A minibinder for a Meiothermus AAA+ ATPase domain

A phenylalanine on a target loop, surrounded by side chains from two binder helices, was the landmark of this site. It belonged to an ORC1/DEAH AAA+ ATPase domain-containing protein from Meiothermus.

Target sequence: MDQDKDTRQTETPVQLLFKDPEELSRFIDEALSEELGFSLEDPTQGYVQTKATAIIAGRLRDAVEDQFPFALVTGPAGCSKTITSRRFIQKLREDKPDLNTAYIHAPPDFGPQALLDELATNLFITKVANFRTLIGIIHQQLMKRPIVAVIDEAQRMPRESLEVLKYLADESGSTFILVCTEDYARLLRRWRDIESRIGVVAEAKPVELEELLSMPQMAGFKPEVIRKMHELTGGVMRDVLRLVRQIDRAISKNRERGLSRENFAPRHVLTAAQRINLSGGRT

Starting minibinder: SGEEKARINKELKVLAFILKNNLVNIVREFRKKAKEKPASELLYDLKEEAVAKFFDFKYAVHRRAPLEEVQKAYNEYIDALKKYVAQFKKDYG

Structure prediction before any mutation:
């Protein structure tokens, strides 16, 4: 059944198709003076589906299908807001290849001009133009082919940037997914013309203990170990996964002594948590 | 086989996603430099050719074109990209 394990042909079909992706990456990086991040690795690698991430993806899909100008993704740091949003864009490209898509990590002080430049970049618009000309060019392209764009750390945008997004989304059917802090989400809702355009609010949440106990990533651990992990992390998945990695590393170093997930002790979870500076008890 | 064909298509879609992200970064650098020193017509033409070849590759992947056609589109994109990058370095150092 699995034919990609032929030892004579250990390369994946993609590797056979493309001669030397690593040489290409080095060539581009050298020529442009910055690492461009070329990699064959999936940028959504490490995505862990939870009840919360599935709900977020579903609500974002609804917002796109209904062509709402804005959708919000909020929630605590480390609860998979970023990687869930990136995976959503990847899946959207598979399902609706005619849409423009973008993922934008907002830099500090993400004002209207910087926003237009980033949108132009993601739309492959090479013309350098002043604000009035560039916004017109972008708007005309979006009227032909709407965009679904994730703006991560959207709280870095001043109101003037939101006014640009509102203008671009009106009539085009474009959707801007704003991944942001809870405080910023509350601020946006006080602005009535912005609030009226928010079709969906999705909240990333820590994983509940009951869900964590049943997750494949926890296989082999005793329930009391998993409960201790949840106590120390509050169910924040970034912290849970960091802790599991630290524990698995310790297990690997002590395998000849018989250490395994099945015999790992709850008190040793605390030691592992301290090595990665987990303070415990998060919500 | 059908399962192998589905896996190849998945890998090609991931590659197209990665290449899109890389092209976004390349366009960002182009726009940054063009603001400081206007780009020549040659550089704009090479950039537009690379973008066009990327879309040829992307659409070949998405319409599940024969693998030979996808490989040709990929190679044409890489060739166009190399020409662009070489000229960019010549013009901006």
């Amino acid at each position: 059944m699995d034919q990609d394990k032929d030892t004579r042909q250990t390369e994946t079909p993609v590797q056979l198709l493309f001669k030397d992706p690593e040489e290409l990456s080095r060539f581009i990086d050298e020529a442009l003076s910055e690492e461009l991040g070329f990699s064959l690795e999936d940028p959504t690698q490490g995505y862990v589906q939870t009840k919360a991430t599935a709900i977020i993806a579903g609500r974002l899909r609804d917002a796109v299908e209904d062509q709402f100008p804005f959708a919000l993704v909020t929630g605590p740091a480390g609860c998979s807001k970023t990687i869930t949003s990136r995976r959503f864009i990847q899946k959207l490209r598979e399902d609706k290849p005619d849409l423009n898509t973008a993922y934008i990590h907002a830099p500090p002080d993400f004002g209207p001009q910087a926003l237009l430049d980033e949108l132009a970049t993601n739309l492959f618009i090479t013309k350098v133009a002043n604000f009035r000309t560039l916004i017109g060019i972008i708007h005309q392209q979006l009227m032909k082919r709407p965009i679904v764009a994730v703006i991560d750390e959207a709280q870095r945008m001043p109101r003037e940037s939101l006014e640009v997004l509102k203008y671009l989304a009106d009539e085009s059917g474009s959707t801007f997914i704003l991944v942001c802090t809870e405080d910023y989400a509350r601020l946006l809702r006080r602005w009535r013309d912005i609030e009226s355009r928010i079709g969906v609010v999705a909240e990333a949440k820590p994983v509940e203990l009951e869900e964590l106990l049943s997750m494949p990533q926890m296989a082999g651990f005793k329930p009391e170990v998993i409960r201790k992990m949840h106590e120390l992390t509050g169910g924040v998945m970034r912290d849970v996964l960091r802790l599991v990695r630290q524990i698995d590393r310790a297990i690997s170093k002590n395998r000849e002594r018989g250490l395994s997930r099945e015999n790992f002790a709850p008190r040793h979870v605390l030691t592992a948590a301290q090595r990665i500076n987990l303070s415990g008890g998060r919500t | 086989s059908g399962e192998e064909k589905a896996r190849i298509n998945k890998e090609l879609k991931v590659l197209a996603f990665i290449l899109k992200n890389n092209l976004v970064n390349i366009v960002r650098e182009f726009r940054k430099k063009a603001k400081e020193k206007p780009a020549s017509e040659l550089l704009y033409d090479l950039k537009e050719e690379a973008v066009a070849k990327f879309f040829d590759f992307k659409y070949a992947v998405h319409r599940r074109a024969p693998l030979e056609e996808v490989q040709k589109a990929y190679n044409e994109y890489i060739d166009a990209l190399k020409k662009y990058v070489a000229q960019f370095k010549k013009d901006y150092g």

That phenylalanine was target F124. The binder's long first helix ran past it, reaching from target P13 to the acidic D117 and E118. The second helix also lay against F124, while the third met target L17, F18, F27 and A31. Each step made one substitution in the parent, the best design up to that point. The structures and binding effects, however believable, were all computed and never measured.

1. The first substitution was R to Y at position 7, in the first helix, where the arginine rested against target P13. Computed binding went down sharply, and the parent stayed. The tyrosine found no stable partner, and the binder sat differently on the target. A bulky ring may have been awkward here, though the contacts alone did not explain so large a drop.

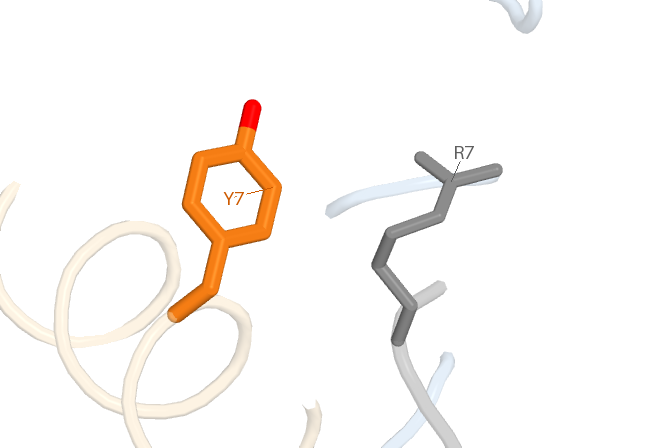
R to Y at position 7, with the old binder overlaid on the new pose, old side chain gray and new orange; target residues, blue in close-ups, were too distant to draw. Only one of the repeated predictions is pictured each time, with dashes for its possible hydrogen bonds; the text follows the consensus of the predictions, so the two can differ.

2. Farther along that helix came R to Y at position 31. The arginine formed a salt bridge with target D117, touched T121 and hydrogen-bonded to the backbone of I125 and K127. Computed binding fell steeply, so arginine remained. The variant could not be placed reliably on the target, probably because tyrosine could not reproduce that charged, hydrogen-bonded network.

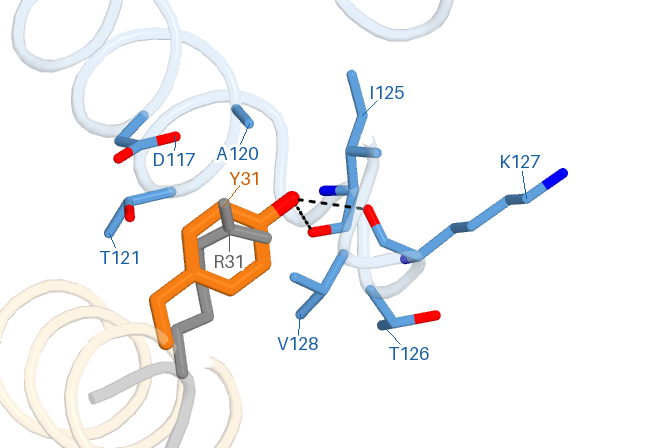
R to Y at position 31, with target residues including D117, T121, I125 and K127.

3. This step made I to E at position 18, where the first helix leaned on target L40. Computed binding went down, and the substitution was dropped. Glutamate still reached L40, but binder E11 lost its hydrogen bond to the target V14 backbone, and binder K13 left target E94. Placing a charge against leucine was the likely cost.

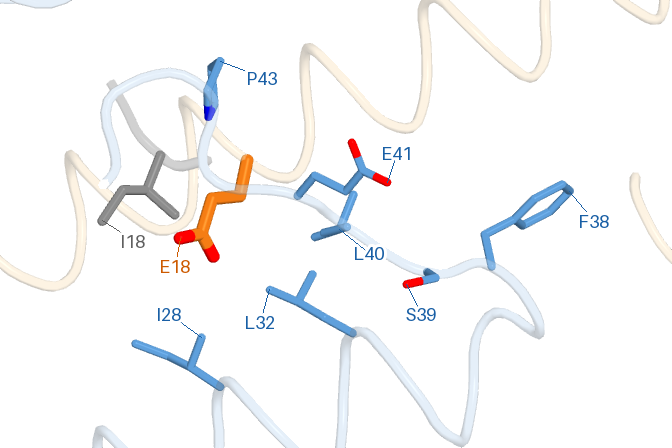
I to E at position 18, near target F38, L40, E41 and P43.

4. In the third helix, Y to F at position 74 removed the hydroxyl from a ring touching target F18. Computed binding went up, and this variant became the parent. The phenylalanine nestled among target L17, F18 and L24, suggesting that this greasy patch preferred a wholly nonpolar ring. Elsewhere, binder L12 and F57 reached target L17, although binder E11 and K20 lost hydrogen bonds to the target backbone.

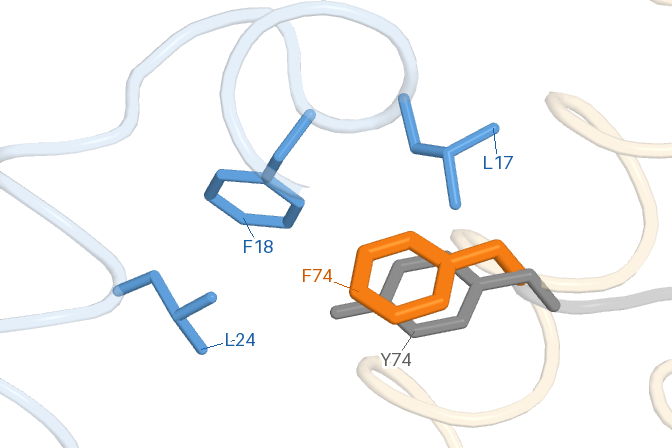
Y to F at position 74, with target L17, F18 and L24.

5. Next was R to M at position 31, where arginine still held target D117 and the I125 and K127 backbone, and touched T121 and T126. A large fall in computed binding left the parent in place. Methionine lay against target T126 and V128 without any of the polar bonds. Taken with the tyrosine result, this suggested that nonpolar contact could not replace arginine's charge and hydrogen-bond donors.

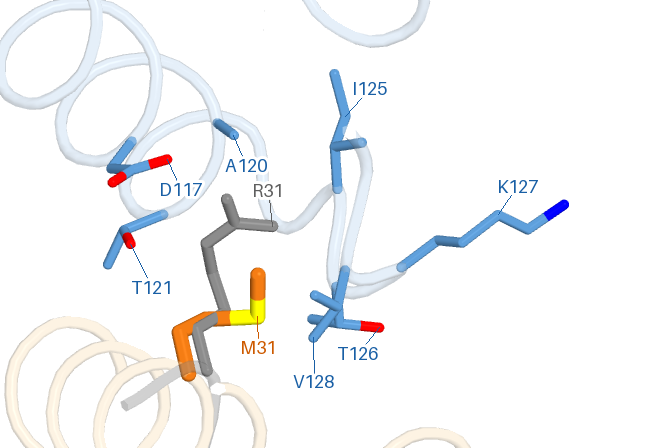
R to M at position 31, with target residues including D117, T126 and V128.

6. With L to E at position 23, the substitution fell on a first-helix leucine adjoining target F124. Computed binding dropped, and leucine was retained. The glutamate made no lasting contact, and the binder took up another pose. A carboxylate was presumably a poor companion for the aromatic ring.

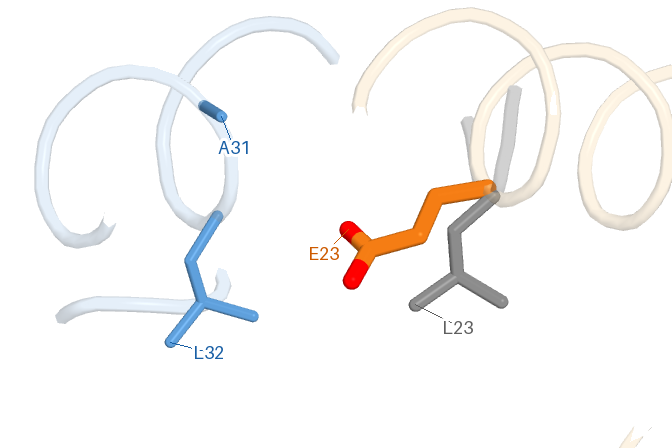
L to E at position 23, with the old binder overlaid on the new pose and target A31 and L32 drawn.

7. Also in the first helix, E to L at position 29 replaced a glutamate lying beside target E35 and L36. Computed binding held about level, and the parent stayed. Leucine kept the same neighbours, while binder K20 gained a hydrogen bond to the target T101 backbone and binder N21 lost its bond to target R93. The position seemed to accept either chemistry.

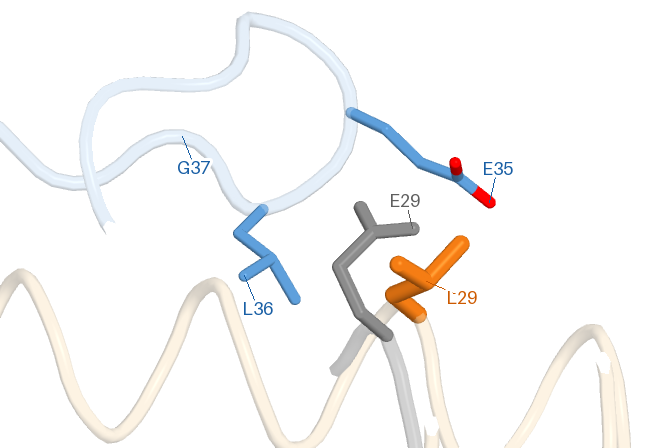
E to L at position 29, beside target E35, L36 and G37.

8. Then came I to D at position 18, whose isoleucine in this parent touched target L40, E41 and D42. Computed binding went far down, so isoleucine remained. Aspartate kept only L40, and nearby binder F17 and N21 lost their links to target T44 and R93, respectively. The short, charged side chain probably covered the leucine poorly and was repelled by the acidic loop.

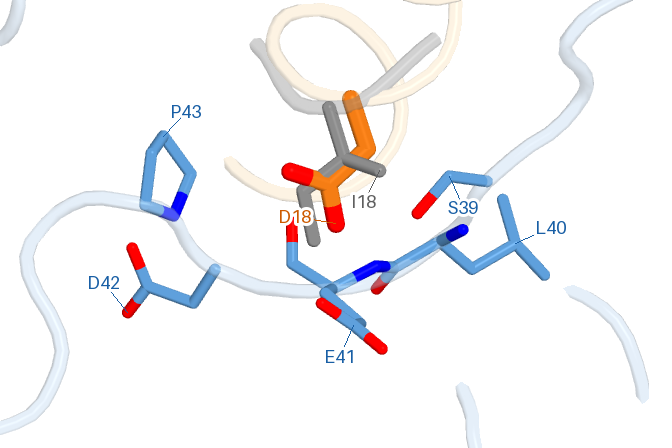
I to D at position 18, alongside target residues S39 through P43.

9. Near the end of the third helix, F to L at position 88 shrank a side chain that met target L36. Down went computed binding, and the variant was set aside. The leucine had no consistent target contact, and the pose changed. The ring's greater reach may have helped seat this end of the helix.

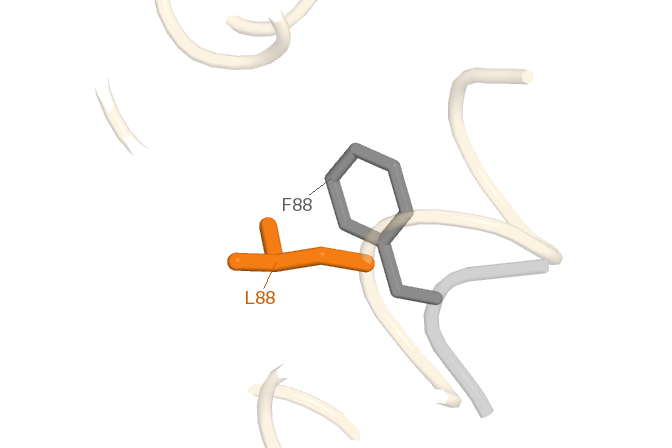
F to L at position 88, with the old binder overlaid on the new pose and no target residue near enough to draw.

10. On the same helix, L to W at position 81 enlarged a side chain resting on target F27. Computed binding declined, leaving the parent unchanged. The binder settled differently, with the tryptophan lacking a regular partner. The indole was perhaps too large for the space that leucine had filled.

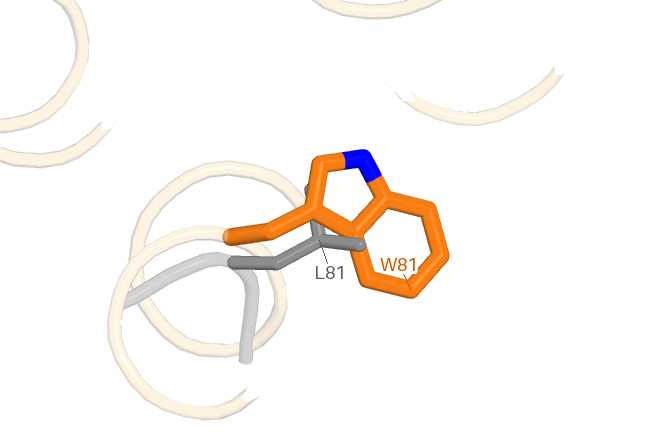
L to W at position 81, with the old binder overlaid on the new pose and no target residue within drawing range.

11. The next substitution, I to R at position 18, again replaced the isoleucine beside target L40, E41 and D42. It sent computed binding down and was not kept. Arginine touched only L40, forming no salt bridge with the neighbouring acids. Since charges of both signs had fared worse, hydrophobic fit seemed to matter more here than the loop's charge.

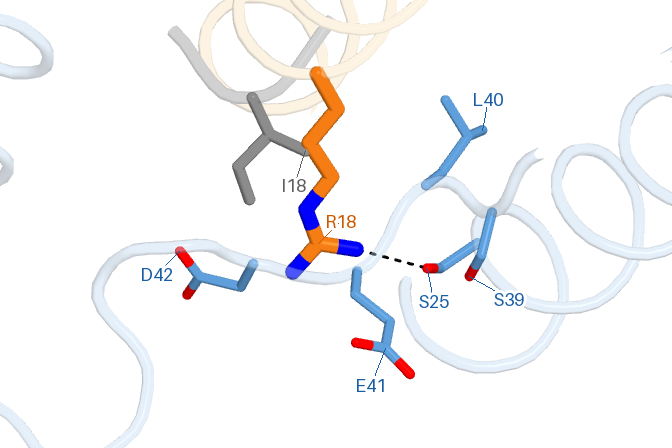
I to R at position 18, near target S39, L40, E41 and D42.

12. One helical turn away, V to L at position 14 lengthened a side chain that just grazed target D42 and Q90. Computed binding rose, and the leucine was carried forward. It made only the same glancing contacts, so they offered no clear explanation for the gain.

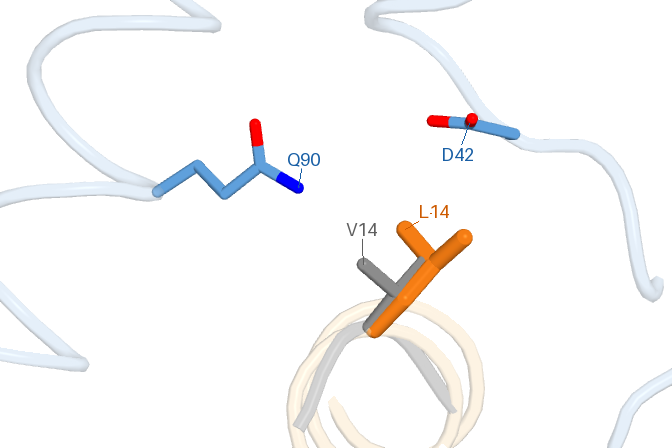
V to L at position 14, with target D42 and Q90.

13. This step made K to W at position 20, in the first helix. The lysine touched target R93 and F124 and hydrogen-bonded to T101, with its positive charge close to that of R93. Computed binding went up, giving a new parent. Tryptophan lay against R93 and F124 without the hydrogen bond. Relief of charge repulsion, together with a broad ring suited to both neighbours, probably outweighed that loss.

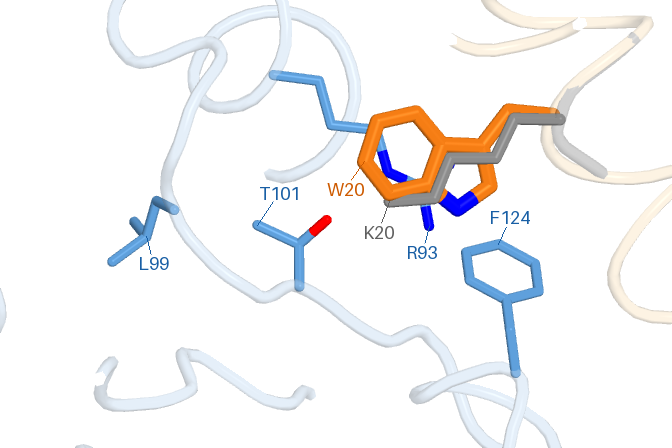
K to W at position 20, among target R93, L99, T101 and F124.

14. Early in the third helix, L to I at position 67 altered a leucine that brushed target L16 and L17. There was little movement in computed binding, and the parent stayed. Isoleucine skimmed only L17, and binder N25 and K89 lost contacts elsewhere. Side-chain branching apparently mattered little at this edge of the interface.

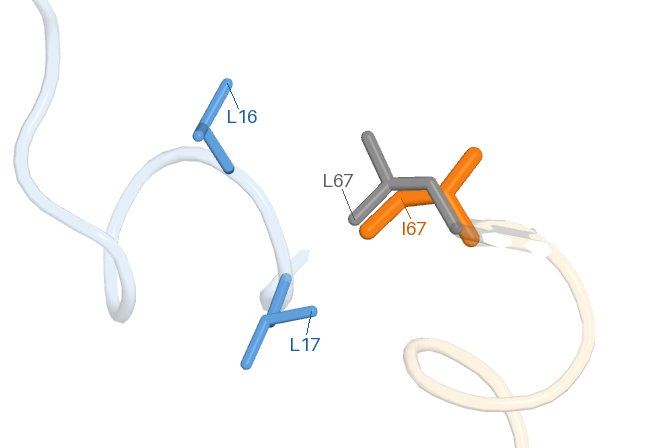
L to I at position 67, with target L16 and L17.

15. Back in the first helix, R to A at position 7 trimmed an arginine that by now only lightly touched target Q9 and E11. Computed binding was essentially unchanged, and arginine was kept. Alanine had no persistent target contact. The arginine thus looked dispensable, hinting that the earlier drop came from adding tyrosine, although that step had a different parent.

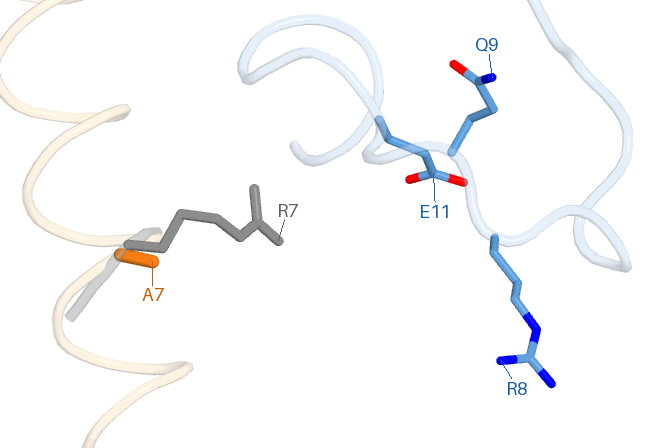
R to A at position 7, with target R8, Q9 and E11.

The best design overall came from step 13 and combined Y to F at position 74, V to L at position 14 and K to W at position 20. Its computed binding was far above that of the start, and its interface was predicted with confidence.

Final sequence: SGEEKARINKELKLLAFILWNNLVNIVREFRKKAKEKPASELLYDLKEEAVAKFFDFKYAVHRRAPLEEVQKAFNEYIDALKKYVAQFKKDYG

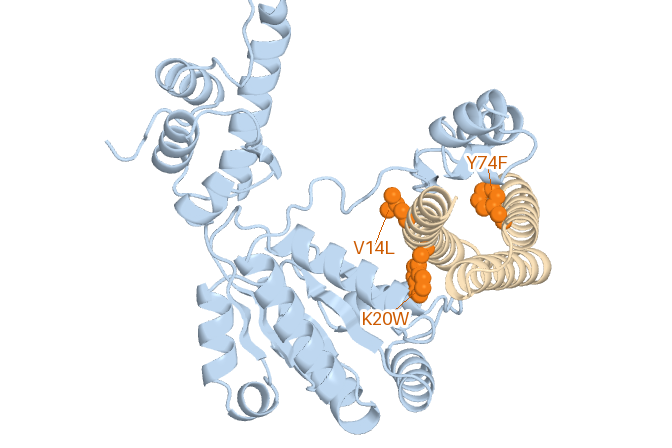
The whole final complex, with the target pale blue, the binder pale orange and the side chains that differed from the start as orange spheres.

So what did this target want? The predictions favored a broad hydrophobic surface with a polar anchor: arginine at binder position 31, bonded to target D117 and the I125 and K127 backbone. They favored aliphatic side chains at position 18 against target L40, at 23 against F124 and at 81 against F27, plus leucine over valine at 14. Aromatic rings were preferred at position 20 beside target R93 and F124, at 88 against L36 and, without a hydroxyl, at 74 among L17, F18 and L24. Binder positions 29 and 67 tolerated the substitutions tried. The things to avoid, by these predictions, were charge at 18, an acid at 23, lysine at 20, tyrosine at 7, tryptophan at 81 and loss of the arginine at 31.